Scientist: The target is a dienelactone hydrolase family protein from Bacillales. Our nanobody sits where strands and loops meet the last helix of the sequence shown. Numbering is sequential along each chain, not by an antibody scheme.

Target: MKKNLIHEIRNEYNRIYVLGYSVGATTAWLCSEEKCDGVIGYYGSRIRDYLEINPKCPVLLFFPQQEKSFNVDELIASLNKKSNVYTKKFAGNHGFADPYSINFCEESSTQSFESMMKFIKDIHG

Starting nanobody: QLQLVESGGGLVQAGGSMRLSCAASGTFKLIAMGWHRQAPGKQRELVAKIFFTRPNYDDSVKGRFTISRDNTKNTVYLQMNSLKVEDTAVYYCAAAVGLDLDWDYWGQGTQVTVSS

Backbone model:
Amino acid sequence: MKKNLIHEIRNEYNRIYVLGYSVGATTAWLCSEEKCDGVIGYYGSRIRDYLEINPKCPVLLFFPQQEKSFNVDELIASLNKKSNVYTKKFAGNHGFADPYSINFCEESSTQSFESMMKFIKDIHG
Amino acid sequence: QLQLVESGGGLVQAGGSMRLSCAASGTFKLIAMGWHRQAPGKQRELVAKIFFTRPNYDDSVKGRFTISRDNTKNTVYLQMNSLKVEDTAVYYCAAAVGLDLDWDYWGQGTQVTVSS
């Protein structure tokens, strides 16, 4: 059984965010049609299989520069057609934000974290 | 290369309603659009914004104003209900393309006048 990594973030304003990495990012993507305040997904490569989803909340998706199994730029182009979706690419490979991964990239991890914090602030108003 | 054009302003009686529209021309993905207002002798202030489809409001207009967005037309709307004389201002449409929400693009403004 493949483990999913999903985090629900609550802050002092009682807002609900769903954060996912890898397979967990695909699950978070599927949750974007539910009642949550925002979705953040890191390297959700299997999101390409669920492009029929139309998010009902803002969604921030982070991708590495390249993936072996598909064209990242083509996926980003498809996602950018959607109303609630913002994408960013970062240097590195799948797992660039996991400090225990061989693919960890400190610069990309820091920059993506900063982007996530801005995204949450934009939702708060 | 990006123009914002407001419409829908004018004169309205207190307690009345008015709908402002702002159409954006261009091909940029606009992650946020908003309405600011500037009353005579006051600084311009944010009234409402919509980050993608998620709205946020200044406390002074909560429950009375509704911001909405039609991404197929690159258009943002401000429905203003229960208008008060203090809502009198020039209303400006603005748009942002980055997560910093630096309002990069502005319309020319449309006057809203609320009479008692």
């Amino acid at each position: 059984m493949k483990k999913n990594l999903i985090h629900e973030i609550r802050n002092e304003y009682n807002r609900i965010y769903v954060l996912g990495y890898s397979v967990g990012a695909t699950t978070a993507w599927l949750c974007s049609e539910e009642k949550c305040d925002g979705v953040i997904g890191y390297y959700g490569s299997r999101i390409r299989d669920y492009l029929e989803i139309n998010p009902k909340c803002p969604v921030l998706l982070f991708f590495p520069q390249q993936e072996k199994s598909f064209n990242v730029d083509e996926l980003i182009a498809s996602l950018n057609k959607k109303s609630n979706v913002y994408t960013k690419k970062f240097a590195g490979n799948h797992g660039f934000a996991d400090p225990y991964s061989i693919n960890f990239c400190e610069e990309s991890s820091t920059q993506s974290f900063e982007s996530m914090m801005k995204f949450i602030k934009d939702i708060h108003g | 290369q990006l123009q914002l054009v407001e419409s829908g302003g004018g004169l309205v009686q207190a307690g009345g309603s008015m709908r402002l529209s702002c159409a954006a021309s261009g091909t940029f993905k606009l992650i946020a659009m908003g309405w600011h207002r500037q009353a005579p002798g006051k600084q311009r202030e944010l009234v409402a914004k919509i980050f993608f489809t998620r709205p946020n409001y200044d406390d002074s207009v909560k429950g009375r104003f509704t911001i909405s967005r039609d991404n197929t037309k690159n258009t943002v709307y401000l429905q203003m209900n229960s208008l008060k004389v203090e809502d009198t201002a020039v209303y400006y449409c603005a748009a942002a393309v980055g997560l910093d929400l630096d309002w990069d693009y502005w319309g020319q403004g449309t006057q809203v006048t609320v009479s008692s």

Colleague: Every structure here is computed rather than measured, as is every rise, fall or lack of change in binding.

Scientist: In the binder's CDR3, Leu99 rests against target Tyr86, Ser115, Lys118 and Phe119. Does L99I leave predicted binding unchanged?

Colleague: No, predicted binding drops sharply, and no reliable pose emerges. Isoleucine branches closer to the backbone, which may fit poorly in this version of the loop.

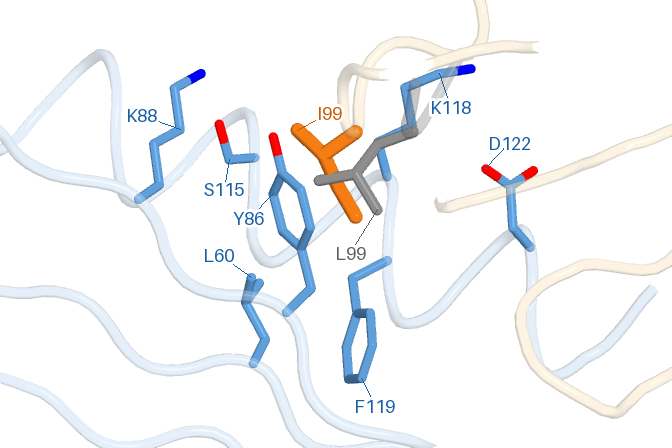
L99I near target Tyr86 and Phe119, with the old side chain gray, the new one orange and target residues blue. Each close-up shows one of several predicted models, with close polar atoms joined by dashes; the text goes by what most predictions agree on, which may be fewer bonds.

Scientist: Phe52 in CDR2 touches target Pro58, Asn84, Val85 and Tyr86. Is weaker binding predicted for F52V?

Colleague: Yes, much weaker binding is predicted, with the nanobody's placement uncertain. Valine is hydrophobic but probably too short to cover the ring's patch.

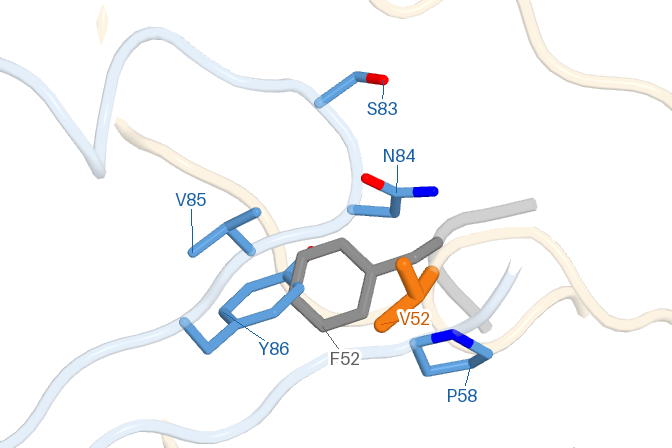
F52V beside target Pro58, Asn84, Val85 and Tyr86.

Scientist: We're deciding what to keep. Is L99R, replacing the leucine against target Tyr86 and Phe119, expected to bind worse?

Colleague: Yes, it is predicted to be far worse, without a dependable pose. Arginine would bring charge into a largely nonpolar patch flanked by target lysines.

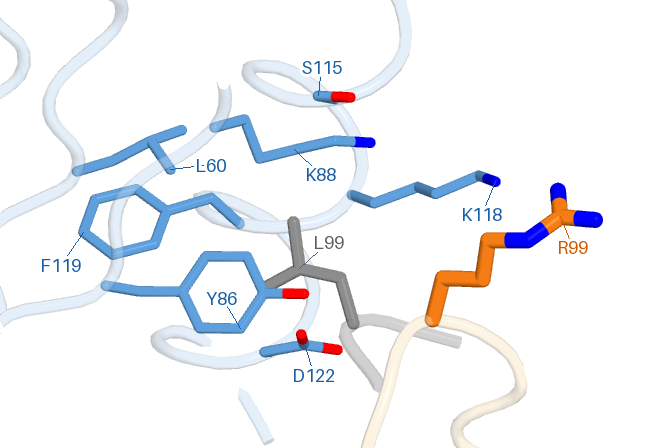
L99R laid onto the earlier pose, near target Tyr86, Lys88, Lys118 and Phe119.

Scientist: CDR2's Phe51 lies against target Pro58, Phe119, Asp122 and Ile123. What happens to computed binding with F51I?

Colleague: It likely stays put, though the modelled pose shifts. Ile51 keeps only target Asp122. Binder Phe52 trades target Asn84 and Val85 for Phe119 and Asp122, perhaps compensating. Binder Lys29 reaches target Tyr86, while binder Thr53 loses its hydrogen bond to target Asn84. The start remains our working design.

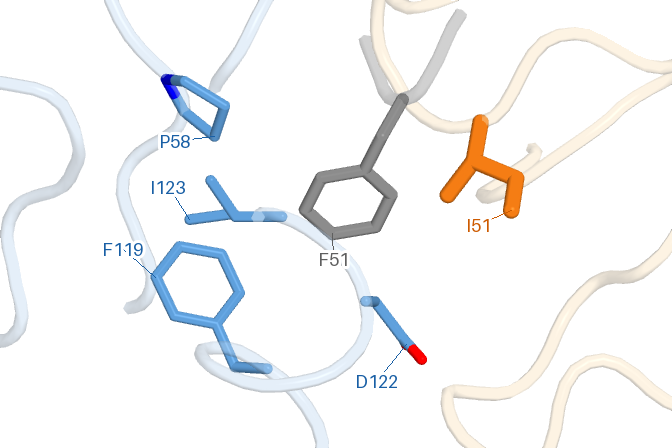
F51I with target Pro58, Phe119, Asp122 and Ile123.

Scientist: In CDR2, Phe52 covers the patch around target Pro58, and Asn56 touches target Gly125. Explain briefly how F52Y with N56G changes binding.

Colleague: The pair severely erodes predicted binding and leaves no trustworthy pose. The hydroxyl may be hard to accommodate, or glycine may loosen the loop; their effects can't be separated.

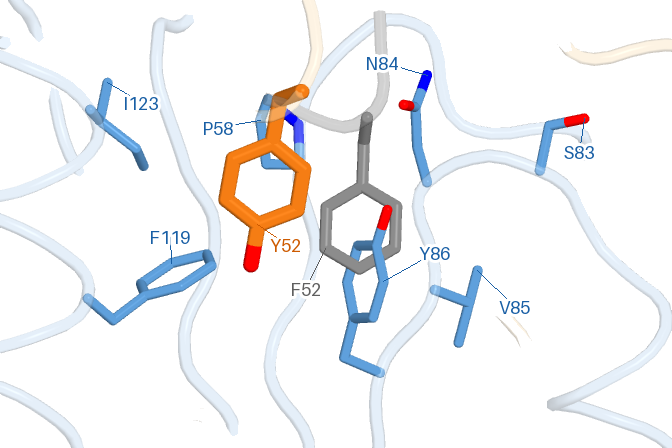
F52Y near target Pro58, Asn84 and Tyr86.

Scientist: Binder Phe51 leans on the target's last helix, where CDR3's Leu101 also touches Asp122. Does F51Y with L101F leave binding unchanged?

Colleague: No, computed binding falls steeply, and the complex is uncertain. Both swaps add bulk near target Asp122, so crowding is plausible, but neither can be blamed individually.

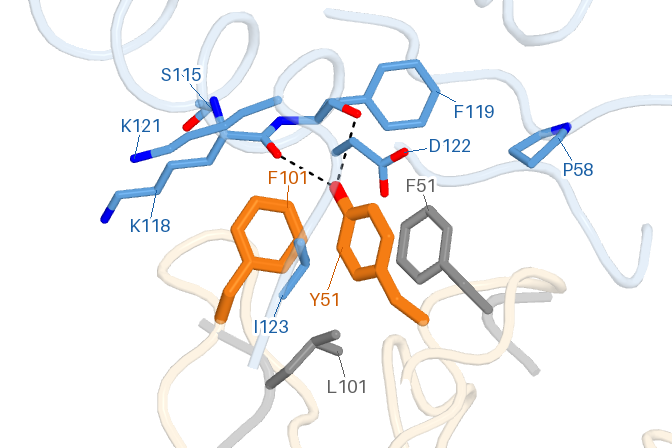
F51Y and L101F near target Lys118, Phe119, Asp122 and Ile123.

Scientist: CDR2's Lys49 touches target Gly125, and Phe52 meets target Pro58 and Tyr86. Would you expect K49H with F52N to bind less well?

Colleague: Yes, far weaker binding is expected, with no credible pose. Losing the aromatic surface could explain it, though replacing the lysine may contribute.

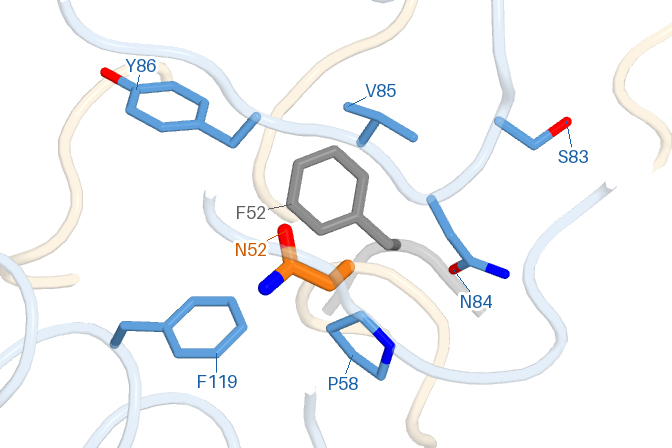
F52N laid onto the earlier pose, beside target Pro58, Asn84 and Tyr86.

Scientist: Is F52Q alone, on that same patch, worth keeping, or is it expected to bind worse?

Colleague: Far worse, by prediction, and again the pose is unresolved. Glutamine is longer than asparagine but still polar; this patch seems to prefer a flat, nonpolar ring.

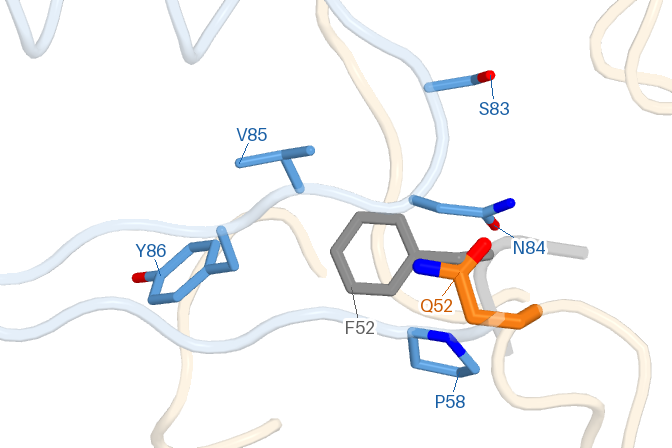
F52Q with target Pro58, Asn84, Val85 and Tyr86.

Scientist: Back to binder Leu101, against target Asp122. What happens with L101V?

Colleague: Predicted binding goes up, making this the working design. Val101 only grazes target Lys118, but binder Lys49 gains a salt bridge to target Asp122, and binder Leu99 reaches target Leu60. Binder Asp100 switches its salt bridge from target Lys118 to Lys88, while binder Thr53 loses its hydrogen bond. The smaller side chain may let its neighbours settle better.

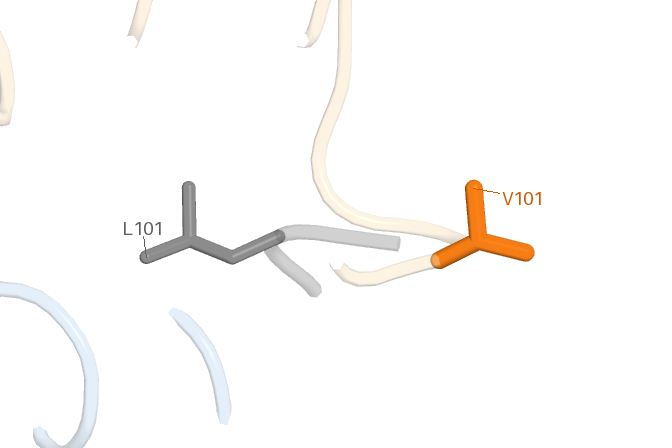
L101V, with the old binder laid onto the new pose and no target residue close enough to draw.

Scientist: Binder Phe51 still meets target Phe119, Asp122 and Ile123. How does F51N change binding?

Colleague: It greatly erodes modelled binding, leaving no clear placement. A small amide is probably a poor partner for the target's phenylalanine and isoleucine.

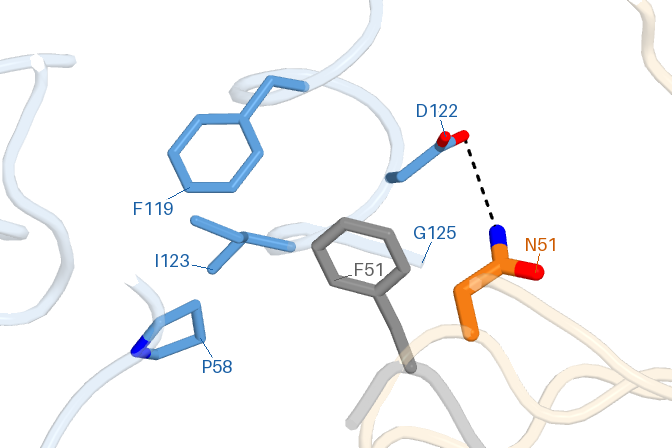
F51N near target Pro58, Phe119, Asp122 and Ile123.

Scientist: CDR2's Thr53 now brushes target Asn84, while binder Leu99 contacts target Leu60, Tyr86, Ser115, Lys118 and Phe119. Does T53D with L99I leave binding unchanged?

Colleague: No, predicted binding rises, and both swaps join the working design. Asp53 still only brushes Asn84. Ile99 keeps target Leu60, Tyr86 and Ser115, loses Phe119, and makes a backbone hydrogen bond with Lys118. Binder Asp100 gains a hydrogen bond to target Ser115. Since L99I alone hurt the start, its effect apparently depends on its surroundings.

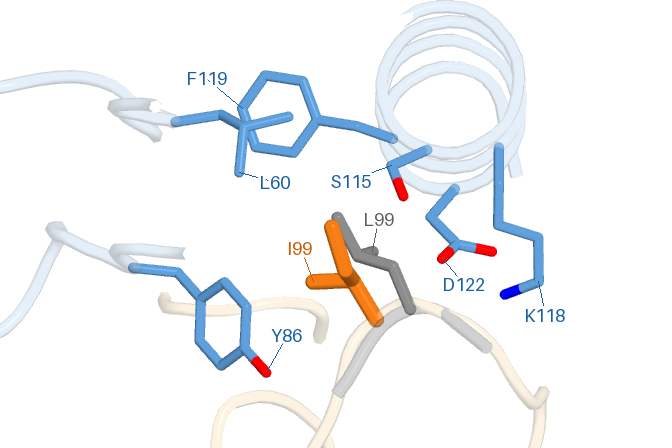
L99I among target Leu60, Tyr86, Ser115 and Lys118.

Scientist: CDR1's Lys29 hydrogen-bonds to the backbone of target Asn80, Lys82 and Val85, and binder Asp53 skims target Asn84. Is the variant with K29S and D53R predicted to bind less well?

Colleague: Yes, much weaker binding is predicted, with no reliable pose. Serine probably can't reach those backbone oxygens, though arginine's bulk and reversed charge could also matter.

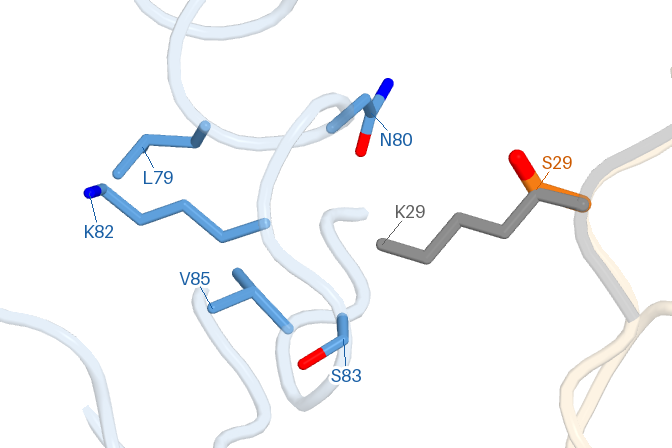
K29S laid onto the earlier pose, near target Asn80, Lys82 and Val85.

Scientist: Binder Phe51 sits on target Phe119, Asp122 and Ile123, and CDR3's Val97 grazes target Tyr86. Before we decide on F51L with V97A, is that variant expected to bind worse?

Colleague: Yes, it is computed to be far worse, its placement uncertain. Isoleucine was tolerated at binder position 51 earlier, so losing the ring may not be the whole explanation. Alanine might also leave CDR3 less supported.

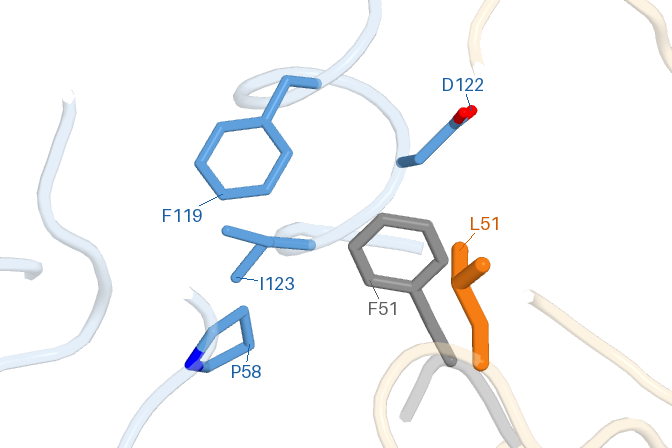
F51L beside target Pro58, Phe119, Asp122 and Ile123.

Scientist: In CDR3, Gly98 lightly touches target Tyr86, and Asp100 has a salt bridge to target Lys88 and a hydrogen bond to target Ser115. What happens with G98A and D100E?

Colleague: Binding is predicted to go down. Glu100 keeps both bonds and also lies against Lys88, while Ala98 still just touches Tyr86. Binder Ile99 trades target Ser115 for Phe119 and gains a backbone hydrogen bond with target Tyr86. These contacts don't explain the decline.

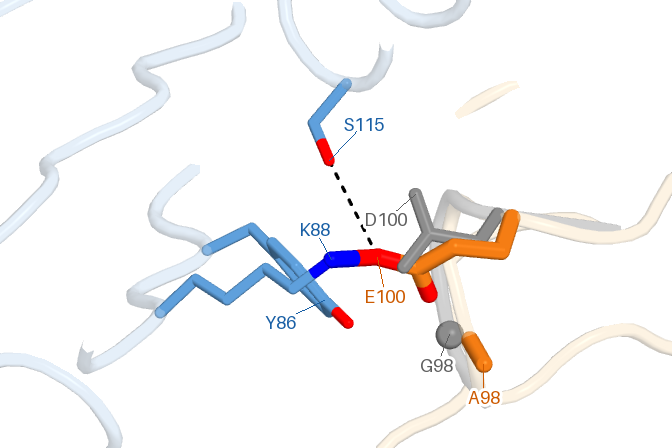
G98A and D100E with target Tyr86, Lys88 and Ser115.

Scientist: Binder Ile99 meets target Leu60, Tyr86, Ser115 and Lys118, and binder Val101 grazes that lysine. Explain briefly how I99V with V101D changes binding.

Colleague: It badly erodes predicted binding. Val99 retains only target Leu60 and Tyr86, Asp101 forms no salt bridge with Lys118, and binder Arg54 loses target Ile123. Reduced packing and an unpaired charge may both cost something.

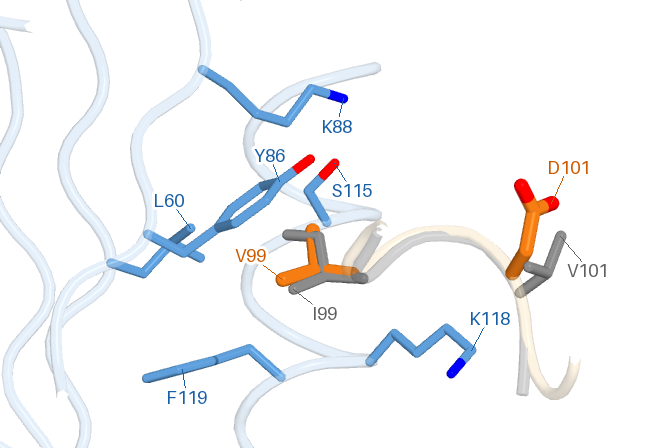
I99V and V101D near target Leu60, Tyr86, Ser115 and Lys118.

Scientist: Take that same isoleucine, against target Leu60, Tyr86 and Ser115. Does reverting it with I99L leave binding unchanged?

Colleague: Yes, essentially unchanged in the prediction, so Ile99 stays. Leucine adds packing against target Lys118 and Phe119, but the backbone hydrogen bond goes, as does binder Asp100's bond to target Ser115. The tie suggests that T53D supplied most of the gain when paired with L99I.

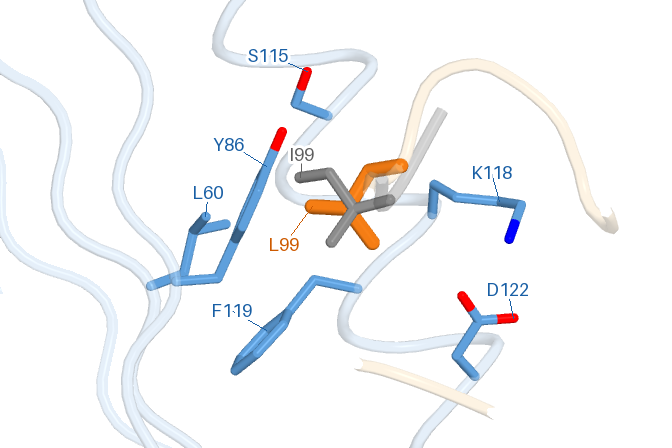
I99L among target Leu60, Tyr86, Ser115, Lys118 and Phe119.

Scientist: With binder Phe51 against target Phe119, Asp122 and Ile123, would you expect F51Y alone to bind less well?

Colleague: No, better binding is expected, and the working design takes it. Tyr51 keeps those partners. Binder Phe52 gains packing against target Tyr86 and Phe119, and binder Ile99 reaches target Lys88 but loses its backbone hydrogen bond. Binder Arg54 no longer rests on target Asp37 or Ile123. The neighbouring rings may be seated better. The earlier loss with F51Y may therefore reflect L101F or the different surrounding sequence.

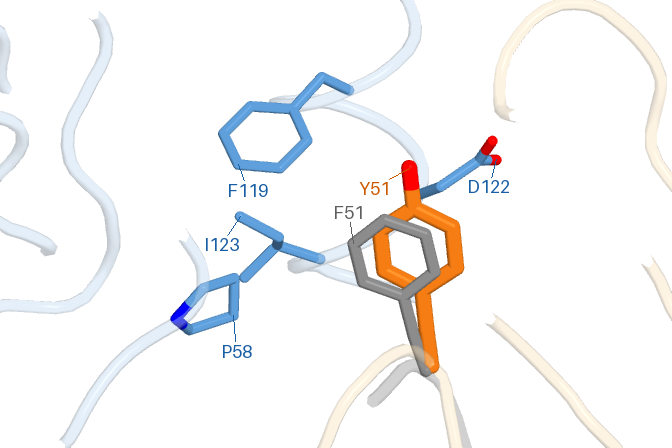
F51Y with target Pro58, Phe119, Asp122 and Ile123.

Scientist: Which design comes out best overall?

Colleague: The variant carrying F51Y, T53D, L99I and L101V. It is predicted to bind far better than the start, with a confidently modelled interface.

Its sequence: QLQLVESGGGLVQAGGSMRLSCAASGTFKLIAMGWHRQAPGKQRELVAKIYFDRPNYDDSVKGRFTISRDNTKNTVYLQMNSLKVEDTAVYYCAAAVGIDVDWDYWGQGTQVTVSS

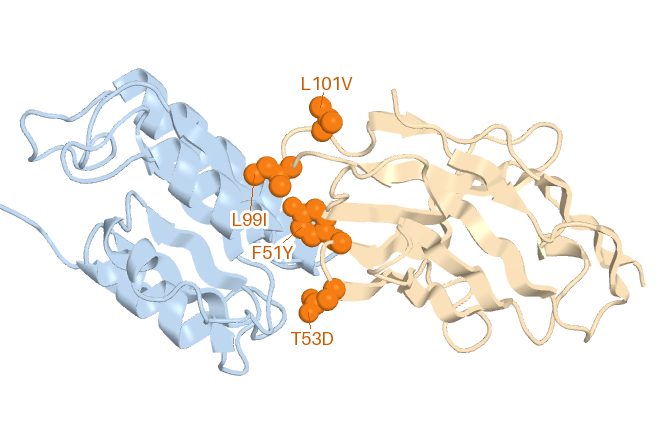
The final complex, target pale blue and binder pale orange, with side chains that differ from the start as orange spheres.

Scientist: So what does this target want from a binder?

Colleague: The predictions favor a hydrophobic core. Binder Phe52 covers target Pro58, Tyr86 and Phe119, binder Tyr51 lies along the last helix, and isoleucine or leucine at binder position 99 meets target Leu60 and Tyr86. Isoleucine is favored there only in designs with the compact Val101 and with Asp53.

Around that core, they favor matched polar partners. Binder Lys29 bonds to the target backbone, and binder Asp53 hydrogen-bonds to target Asn84 in the final model. Binder Lys49, Asp100 and Asp102 pair with target Asp122, Lys88 and Lys118, respectively.

On the binder, they argue against small or polar replacements for Phe52, asparagine at 51 and arginine at 99. Shortening Lys29, or putting a ring or charge at 101, also looks risky, though that evidence comes only from paired swaps.